The target was Stage V sporulation protein S: MEVLKVSAKSNPNSVAGALAGVLREKGCAEMQAIGAGALNQAVKAVAIARGFVAPSGVDLICIPAFTDILIDGEERTAIKLIVEPR

The starting design was a 92-residue minibinder: SLANFSEDKLLTLLVLILVLRQNGLMSRSVFKYLAKEIFKNLIKKVKKKDMKKDVKKLRKKFKDVVDRGTEKDFDRAGKGLDDIMRKYGYMQ

In silico complex, binder last:
Amino acid sequence: MEVLKVSAKSNPNSVAGALAGVLREKGCAEMQAIGAGALNQAVKAVAIARGFVAPSGVDLICIPAFTDILIDGEERTAIKLIVEPR
Amino acid sequence: SLANFSEDKLLTLLVLILVLRQNGLMSRSVFKYLAKEIFKNLIKKVKKKDMKKDVKKLRKKFKDVVDRGTEKDFDRAGKGLDDIMRKYGYMQ
Repeated sequence: MEVLKVSAKSNPNSVAGALAGVLREKGCAEMQAIGAGALNQAVKAVAIARGFVAPSGVDLICIPAFTDILIDGEERTAIKLIVEPR
Repeated sequence: SLANFSEDKLLTLLVLILVLRQNGLMSRSVFKYLAKEIFKNLIKKVKKKDMKKDVKKLRKKFKDVVDRGTEKDFDRAGKGLDDIMRKYGYMQ
């Protein structure tokens, strides 16, 4: 599964374009975010991507989950968003 | 239960509910209830005096989100949460 890492500085429109591209190629995608700013950008990106894929008859769902990632050798809790067609 | 969650997970749960509330995906009443329970468990678990003080200040910002919920209230709460997470090593 392709993973898109999102930061608080990410442009939601650009992330949405990347998300739509991954969905076209792979059929599902995962986004990862740590912190409130980053997660908000990720959620906005999903909302925008729904508009990009709606003309194709695709309806996206988003499933949040905890995930652990390594930062400087230490595990930190992040949120992953699993995005896939309904 | 929340009592078994680490500080890291409790902070990350605050991230999740704040963003859900900000984006209209969680009702005000559910948000109020969950925020109260998460802060109760977080304050109990935090041992460092400076962090406990910072978490209590964050709780006040979350109360503003509950009571008013303006765009500025969400921005302050989100920034405050991220600042705590950076200060105490839970994010970069």

The site combined a target helix bearing Ala36, Gly37, Leu39, Asn40 and Val43, the loop leading into it (Ile34 and Gly35), and strands bearing Phe66, Ile71, Arg76, Thr77 and Ile79. The binder met it with helices 1 and 4 and its two terminal loops. All structures and outcomes here came from prediction, not from measurement. Each design was made from, and compared with, the best one so far, called the template.

The first design carried Val19→Leu in binder helix 1, where the valine lay against the target's Ala36, Leu39, Asn40 and Val43. Predicted binding was greatly reduced. Leucine kept only Leu39 and Val43, and nearby binder Asn23 lost its hydrogen bond to Asn40. The longer side chain probably kept the two helices from sitting closely together.

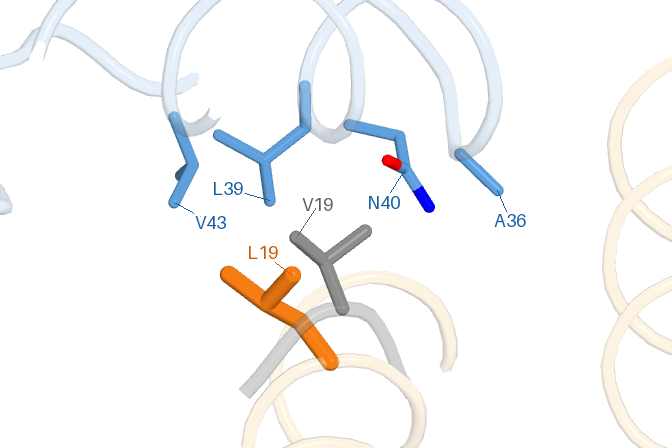
Val19→Leu is shown with the old side chain in gray, the new one in orange, and target Ala36, Leu39, Asn40 and Val43 in blue. Each close-up shows one of several predicted models, with close polar atoms joined by dashes; the text goes by what most predictions agree on, which may be fewer bonds.

The next design combined Asn23→Asp, Gly78→His and Gln92→Leu. Asn23 had hydrogen-bonded to target Asn40 and touched Val43, Gly78 had grazed Ala36, and Gln92 had rested on Ile71. The model rated this design far less likely to bind and could not place it reliably. A new charge at 23 or added bulk at 78 could have been responsible, but the effects could not be separated.

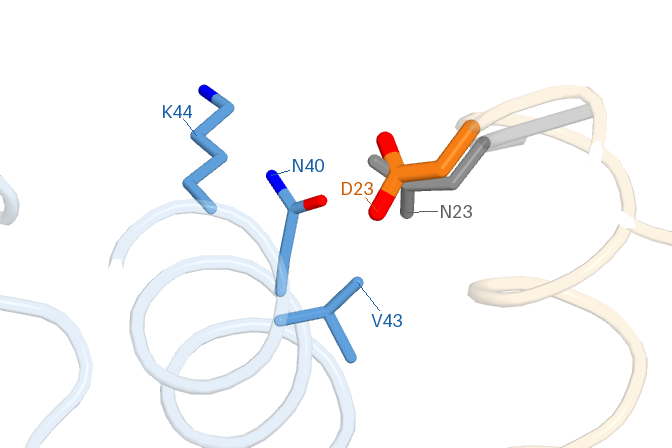
Asn23→Asp is shown with target Asn40, Val43 and Lys44.

Gln92→Asn shortened the binder's C-terminal residue, which lay on target Ile71. Predicted binding was essentially unchanged, and the template was kept. Asparagine only brushed Ile71 and Asp72, suggesting that close packing here contributed little.

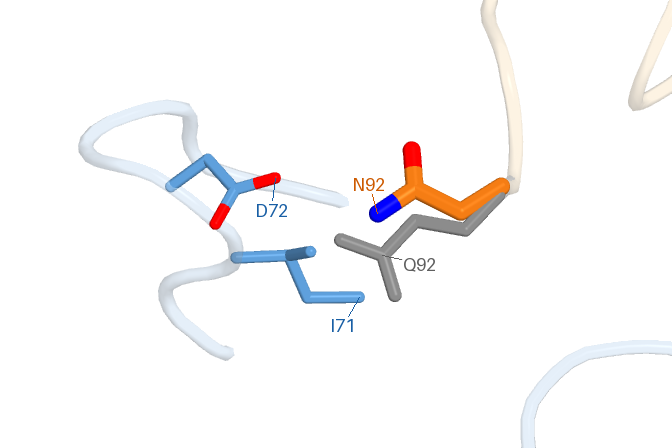
Gln92→Asn is shown beside target Ile71 and Asp72.

Asp82→Met altered helix 4, where the aspartate sat against target Gly35 and Ala36 and hydrogen-bonded to the backbone of Ala36 and Gly37. The mutation was computed to be highly unfavorable, and no dependable binding arrangement emerged. The first turn of a helix exposes backbone NH groups and carries a partial positive charge. Aspartate probably capped this end of the target helix, a role that methionine suits poorly.

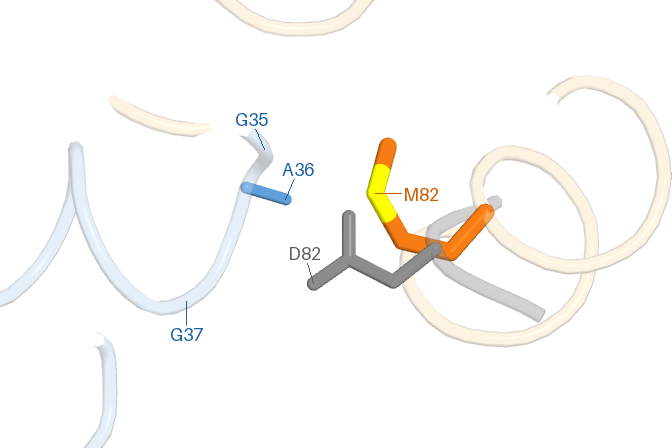
Asp82→Met is shown with target Gly35, Ala36 and Gly37.

In the binder's C-terminal loop, Met91→Ile replaced a residue that touched target Ile34 and Gly35. This design was expected to be a weaker binder. Isoleucine retained Ile34 but lost Gly35, perhaps because a branched side chain lacks methionine's reach and flexibility.

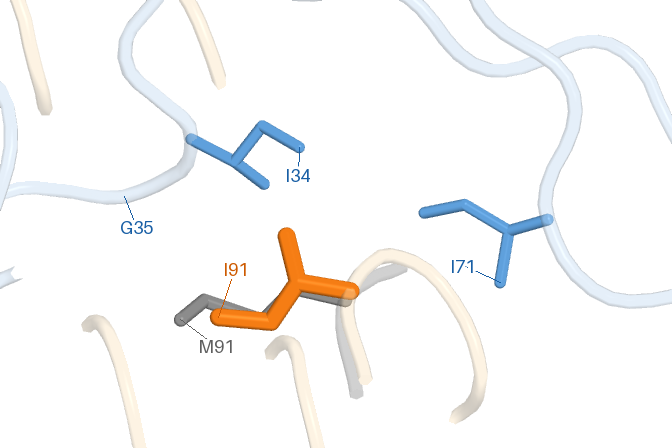
Met91→Ile is shown near target Ile34, Gly35 and Ile71.

Lys9→Asn, Leu18→Asn and Met91→Gln were made together. Lys9 had lightly touched target Phe66 and Thr77, Leu18 had just reached Ala36, and Met91 had lain against Ile34 and Gly35. Predicted binding fell sharply, and the binder's position became uncertain. Making two hydrophobic residues polar may have cost packing, although no single mutation could be blamed.

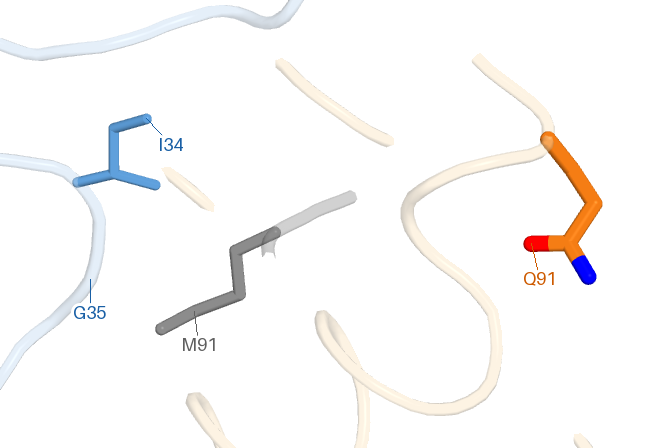
Met91→Gln is overlaid on the template's pose, with target Ile34 and Gly35.

Another design joined Val15→Glu, Leu18→Ser and Asp82→Phe. Val15 had contacted target Gly35, Ala36 and Leu39, Leu18 had grazed Ala36, and Asp82 had bonded to the backbone of Ala36 and Gly37. The combination was computed to be strongly unfavorable. Glu15 kept Gly35 and Ala36 but lost Leu39, while Ser18 and Phe82 made no lasting target contact. Both a charge on a nonpolar patch and the missing helix cap were plausible causes.

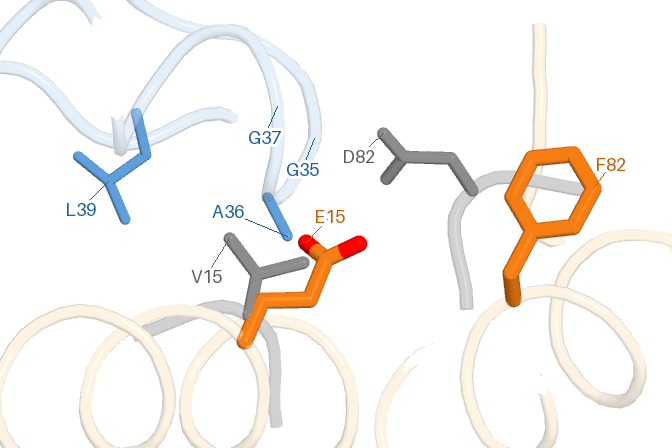
Val15→Glu and Asp82→Phe are shown with target Gly35, Ala36, Gly37 and Leu39.

Lys9→Gln removed a positive charge from helix 1, at a residue in light contact with target Phe66 and Thr77. Predicted binding was reduced. Glutamine grazed only Thr77. Lysine's long hydrocarbon stem may have helped cover Phe66, though such faint contacts offered only a partial explanation.

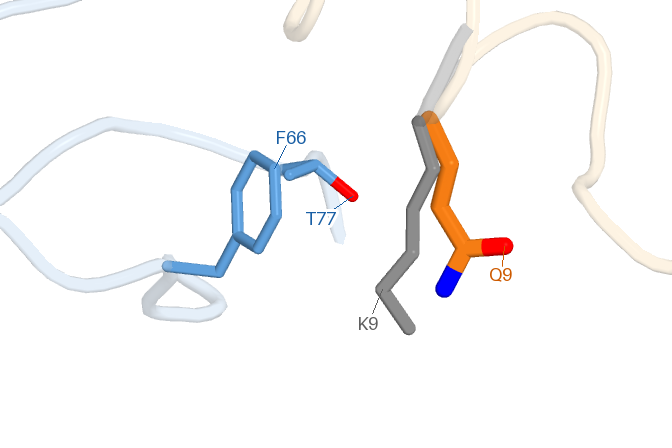
Lys9→Gln is shown beside target Phe66 and Thr77.

Phe5→Asp changed a residue in the binder's N-terminal loop that leaned on target Phe66. By the model, the design was much less likely to bind. Aspartate made no persistent target contact, probably because a small charged group could not replace the packing between two aromatic rings.

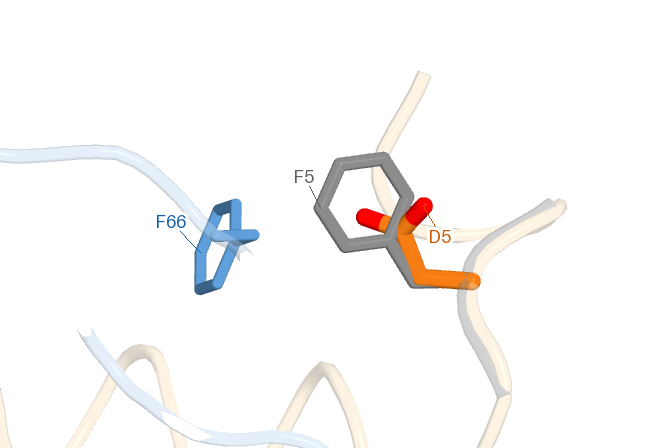
Phe5→Asp is shown with target Phe66.

Asp82→Thr put a small polar residue in place of the carboxylate that bonded to the target backbone at Ala36 and Gly37. A much weaker binder was expected. Threonine made only glancing contact with Ala36, and the hydrogen bonds were gone. Polarity alone was apparently insufficient without aspartate's charge and geometry.

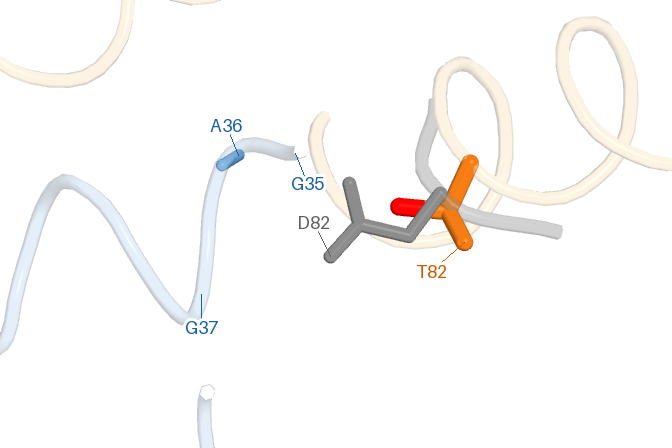
Asp82→Thr is shown with target Gly35, Ala36 and Gly37.

Asp82→Leu exchanged the same capping residue for a nonpolar one of similar shape. Predicted binding was greatly reduced, and the model settled on no reliable placement. Leucine cannot accept hydrogen bonds, which again pointed to a need for the carboxylate.

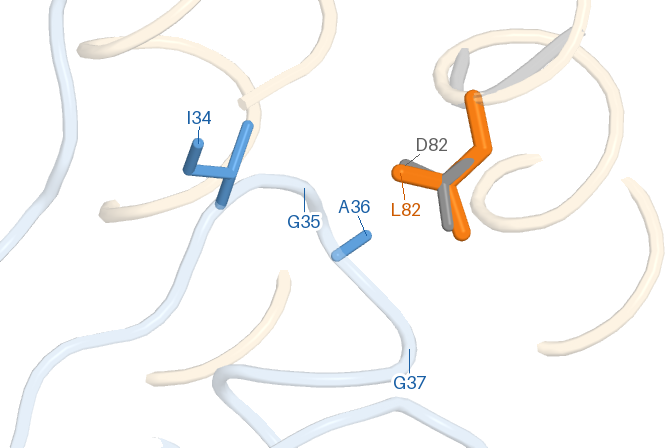
Asp82→Leu is overlaid on the template's pose, with target Ile34, Gly35, Ala36 and Gly37.

Asp82→Arg reversed the charge facing target Ala36 and Gly37. This was computed to be very unfavorable, leaving the complex too uncertain for contacts to be read. A long, positive hydrogen-bond donor was presumably a poor partner for backbone NH groups.

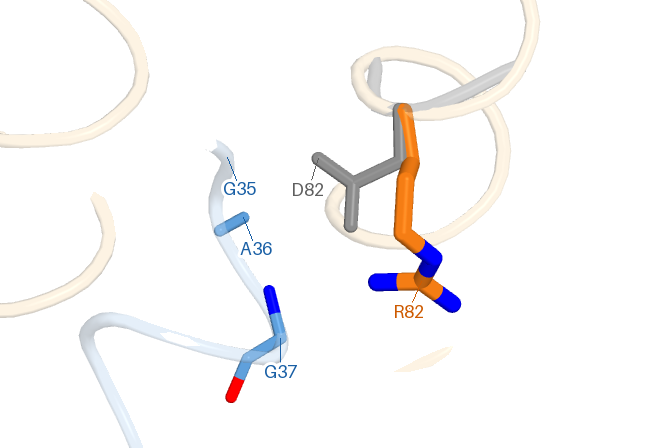
Asp82→Arg is overlaid on the template's pose, with target Gly35, Ala36 and Gly37.

Met91→Val shortened the side chain that spanned target Ile34 and Gly35. Predicted binding dropped steeply. Like isoleucine, valine held only Ile34. Its smaller nonpolar surface may have accounted for the larger penalty, which that shared contact could not explain.

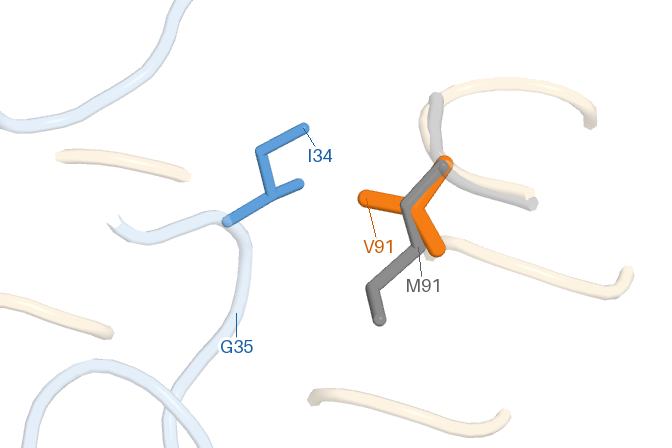
Met91→Val is shown near target Ile34 and Gly35.

Asp8→Ala trimmed a helix 1 residue that lay against target Thr77 and formed hydrogen bonds with it, including to its backbone. Predicted binding was improved, and this design became the template. Alanine scarcely reached Thr77, so the contacts did not explain the gain. Alanine favors helices, and the aspartate's hydrogen bonds may not have repaid the cost of stripping water from its charge.

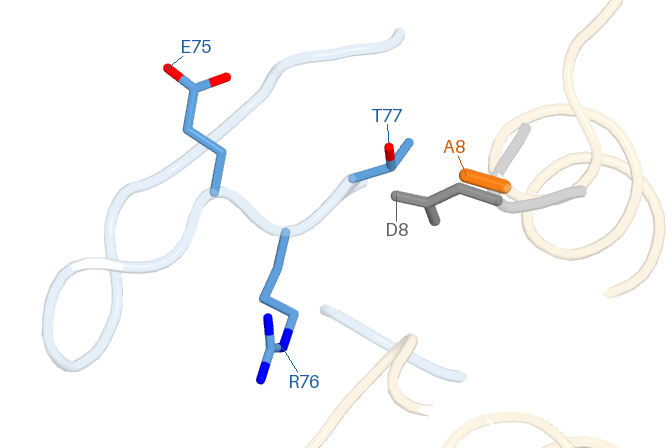
Asp8→Ala is shown with target Glu75, Arg76 and Thr77.

On the Ala8 template, Val19→Leu again replaced the valine seated among target Ala36, Leu39, Asn40 and Val43. The result was expected to be a far weaker binder. Leucine touched only Leu39, binder Asn23 lost its bond to Asn40, and binder Phe5 and Lys9 no longer packed against Phe66. Extra bulk here seemed to disturb the fit along helix 1.

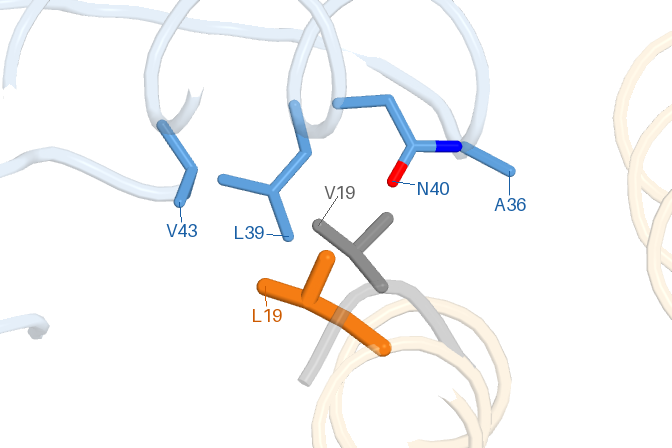
Val19→Leu is shown among target Ala36, Leu39, Asn40 and Val43.

Val15→Ile added a carbon to the side chain facing target Gly35, Ala36 and Leu39. The model made this design much less likely to bind. Isoleucine touched the same residues, so no lost contact explained the result. Crowding was one possibility, since glycine and alanine present a flat surface close to the backbone, with little give.

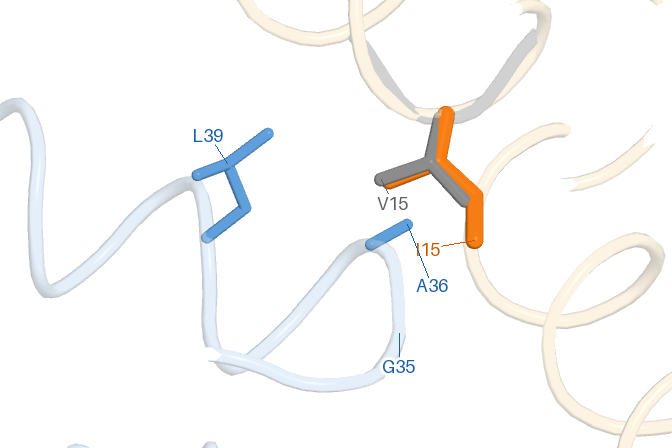
Val15→Ile is shown with target Gly35, Ala36 and Leu39.

Asp82→Phe, now on its own, placed an aromatic ring where aspartate had bonded to target Ala36 and Gly37. It was computed to be highly unfavorable, with no trustworthy placement of the binder. As with the other replacements here, loss of the helix cap was the likely cause.

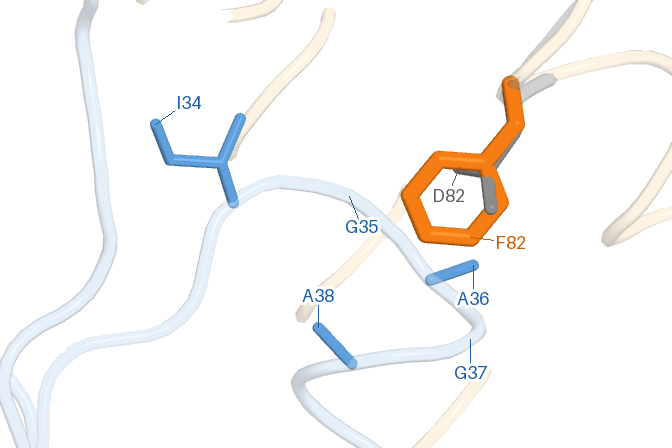
Asp82→Phe is overlaid on the template's pose, with target Ile34 through Ala38.

Ile38→Thr changed a residue in binder helix 2 that had no stable contact with the target. This design was expected to be a stronger binder and became the template, carrying both Ala8 and Thr38. Threonine made no stable target contact either, so the effect was presumably indirect, perhaps through the packing of the binder's own helices.

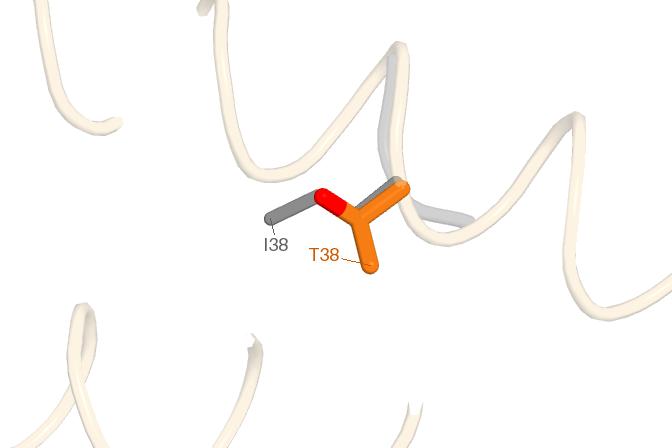
Ile38→Thr is shown in the binder, with no target residue near enough to draw.

Val15→Ala, Asp50→Lys and Gln92→Asn were then made together. Val15 had lain on target Gly35, Ala36 and Leu39, Asp50 in helix 3 had made no lasting target contact, and Gln92 by now only grazed Ile71 and Asp72. Predicted binding was improved, and all three mutations were kept. Ala15 retained Gly35 and Ala36, while binder Leu16 took over Leu39 and binder Met85 replaced Met91 against Gly35. Lys50 stayed out of the interface, and Asn92 brushed Ile71, Asp72 and Arg76. A smaller residue at 15 may have let its neighbors settle closer, but the gain could be assigned only to the combination.

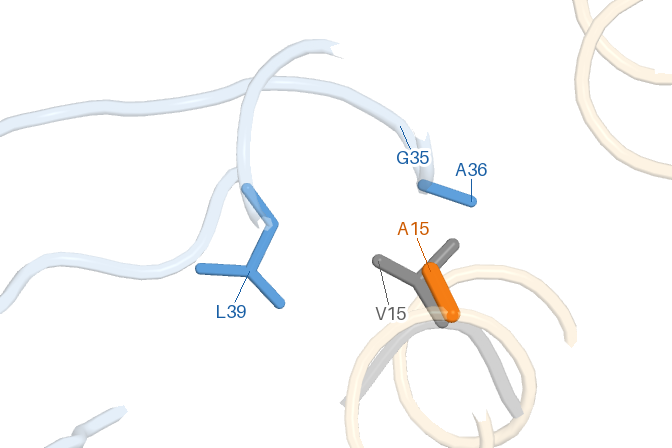
Val15→Ala is shown with target Gly35, Ala36 and Leu39.

The best design overall thus carried Asp8→Ala, Val15→Ala, Ile38→Thr, Asp50→Lys and Gln92→Asn. Its predicted binding was greatly improved over the start, and its interface was modelled with confidence.

Its sequence was: SLANFSEAKLLTLLALILVLRQNGLMSRSVFKYLAKETFKNLIKKVKKKKMKKDVKKLRKKFKDVVDRGTEKDFDRAGKGLDDIMRKYGYMN

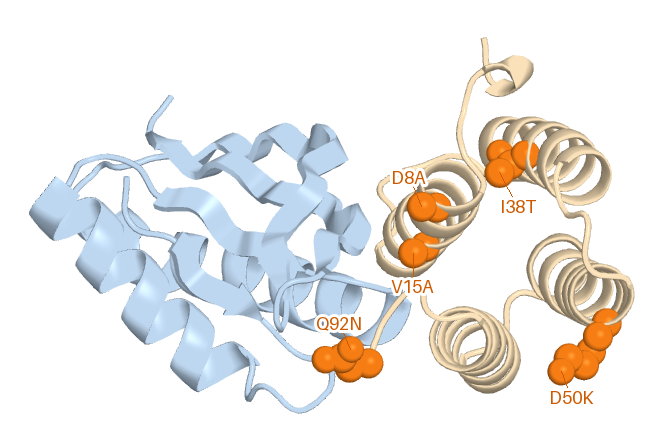
The whole final complex is shown with the target in pale blue, the binder in pale orange, and side chains that differ from the start as orange spheres.

Taken together, the predictions favored a closely fitted, mostly nonpolar binder face with a few well-placed polar groups. The clearest preference was for aspartate at binder position 82, bonded to the target backbone at Ala36 and Gly37, where every replacement tried was strongly disfavored. Binder Asn23 kept its hydrogen bond to target Asn40, though it was never varied alone. Not every hydrogen bond was worth keeping, since alanine was preferred to aspartate at position 8.

Against the target helix, the model favored compact side chains: valine at 19 and, in the best combination, alanine at 15, with Leu16 covering target Leu39 and Ile79 and Met85 meeting Gly35. Target Phe66 was surrounded by the binder's aromatic Phe5, together with Lys9, Thr12 and Leu13. The predictions argued against extra bulk at 15 or 19, aspartate at 5, glutamine at 9, shorter branched residues in place of Met91 and, most consistently, giving up the carboxylate at 82.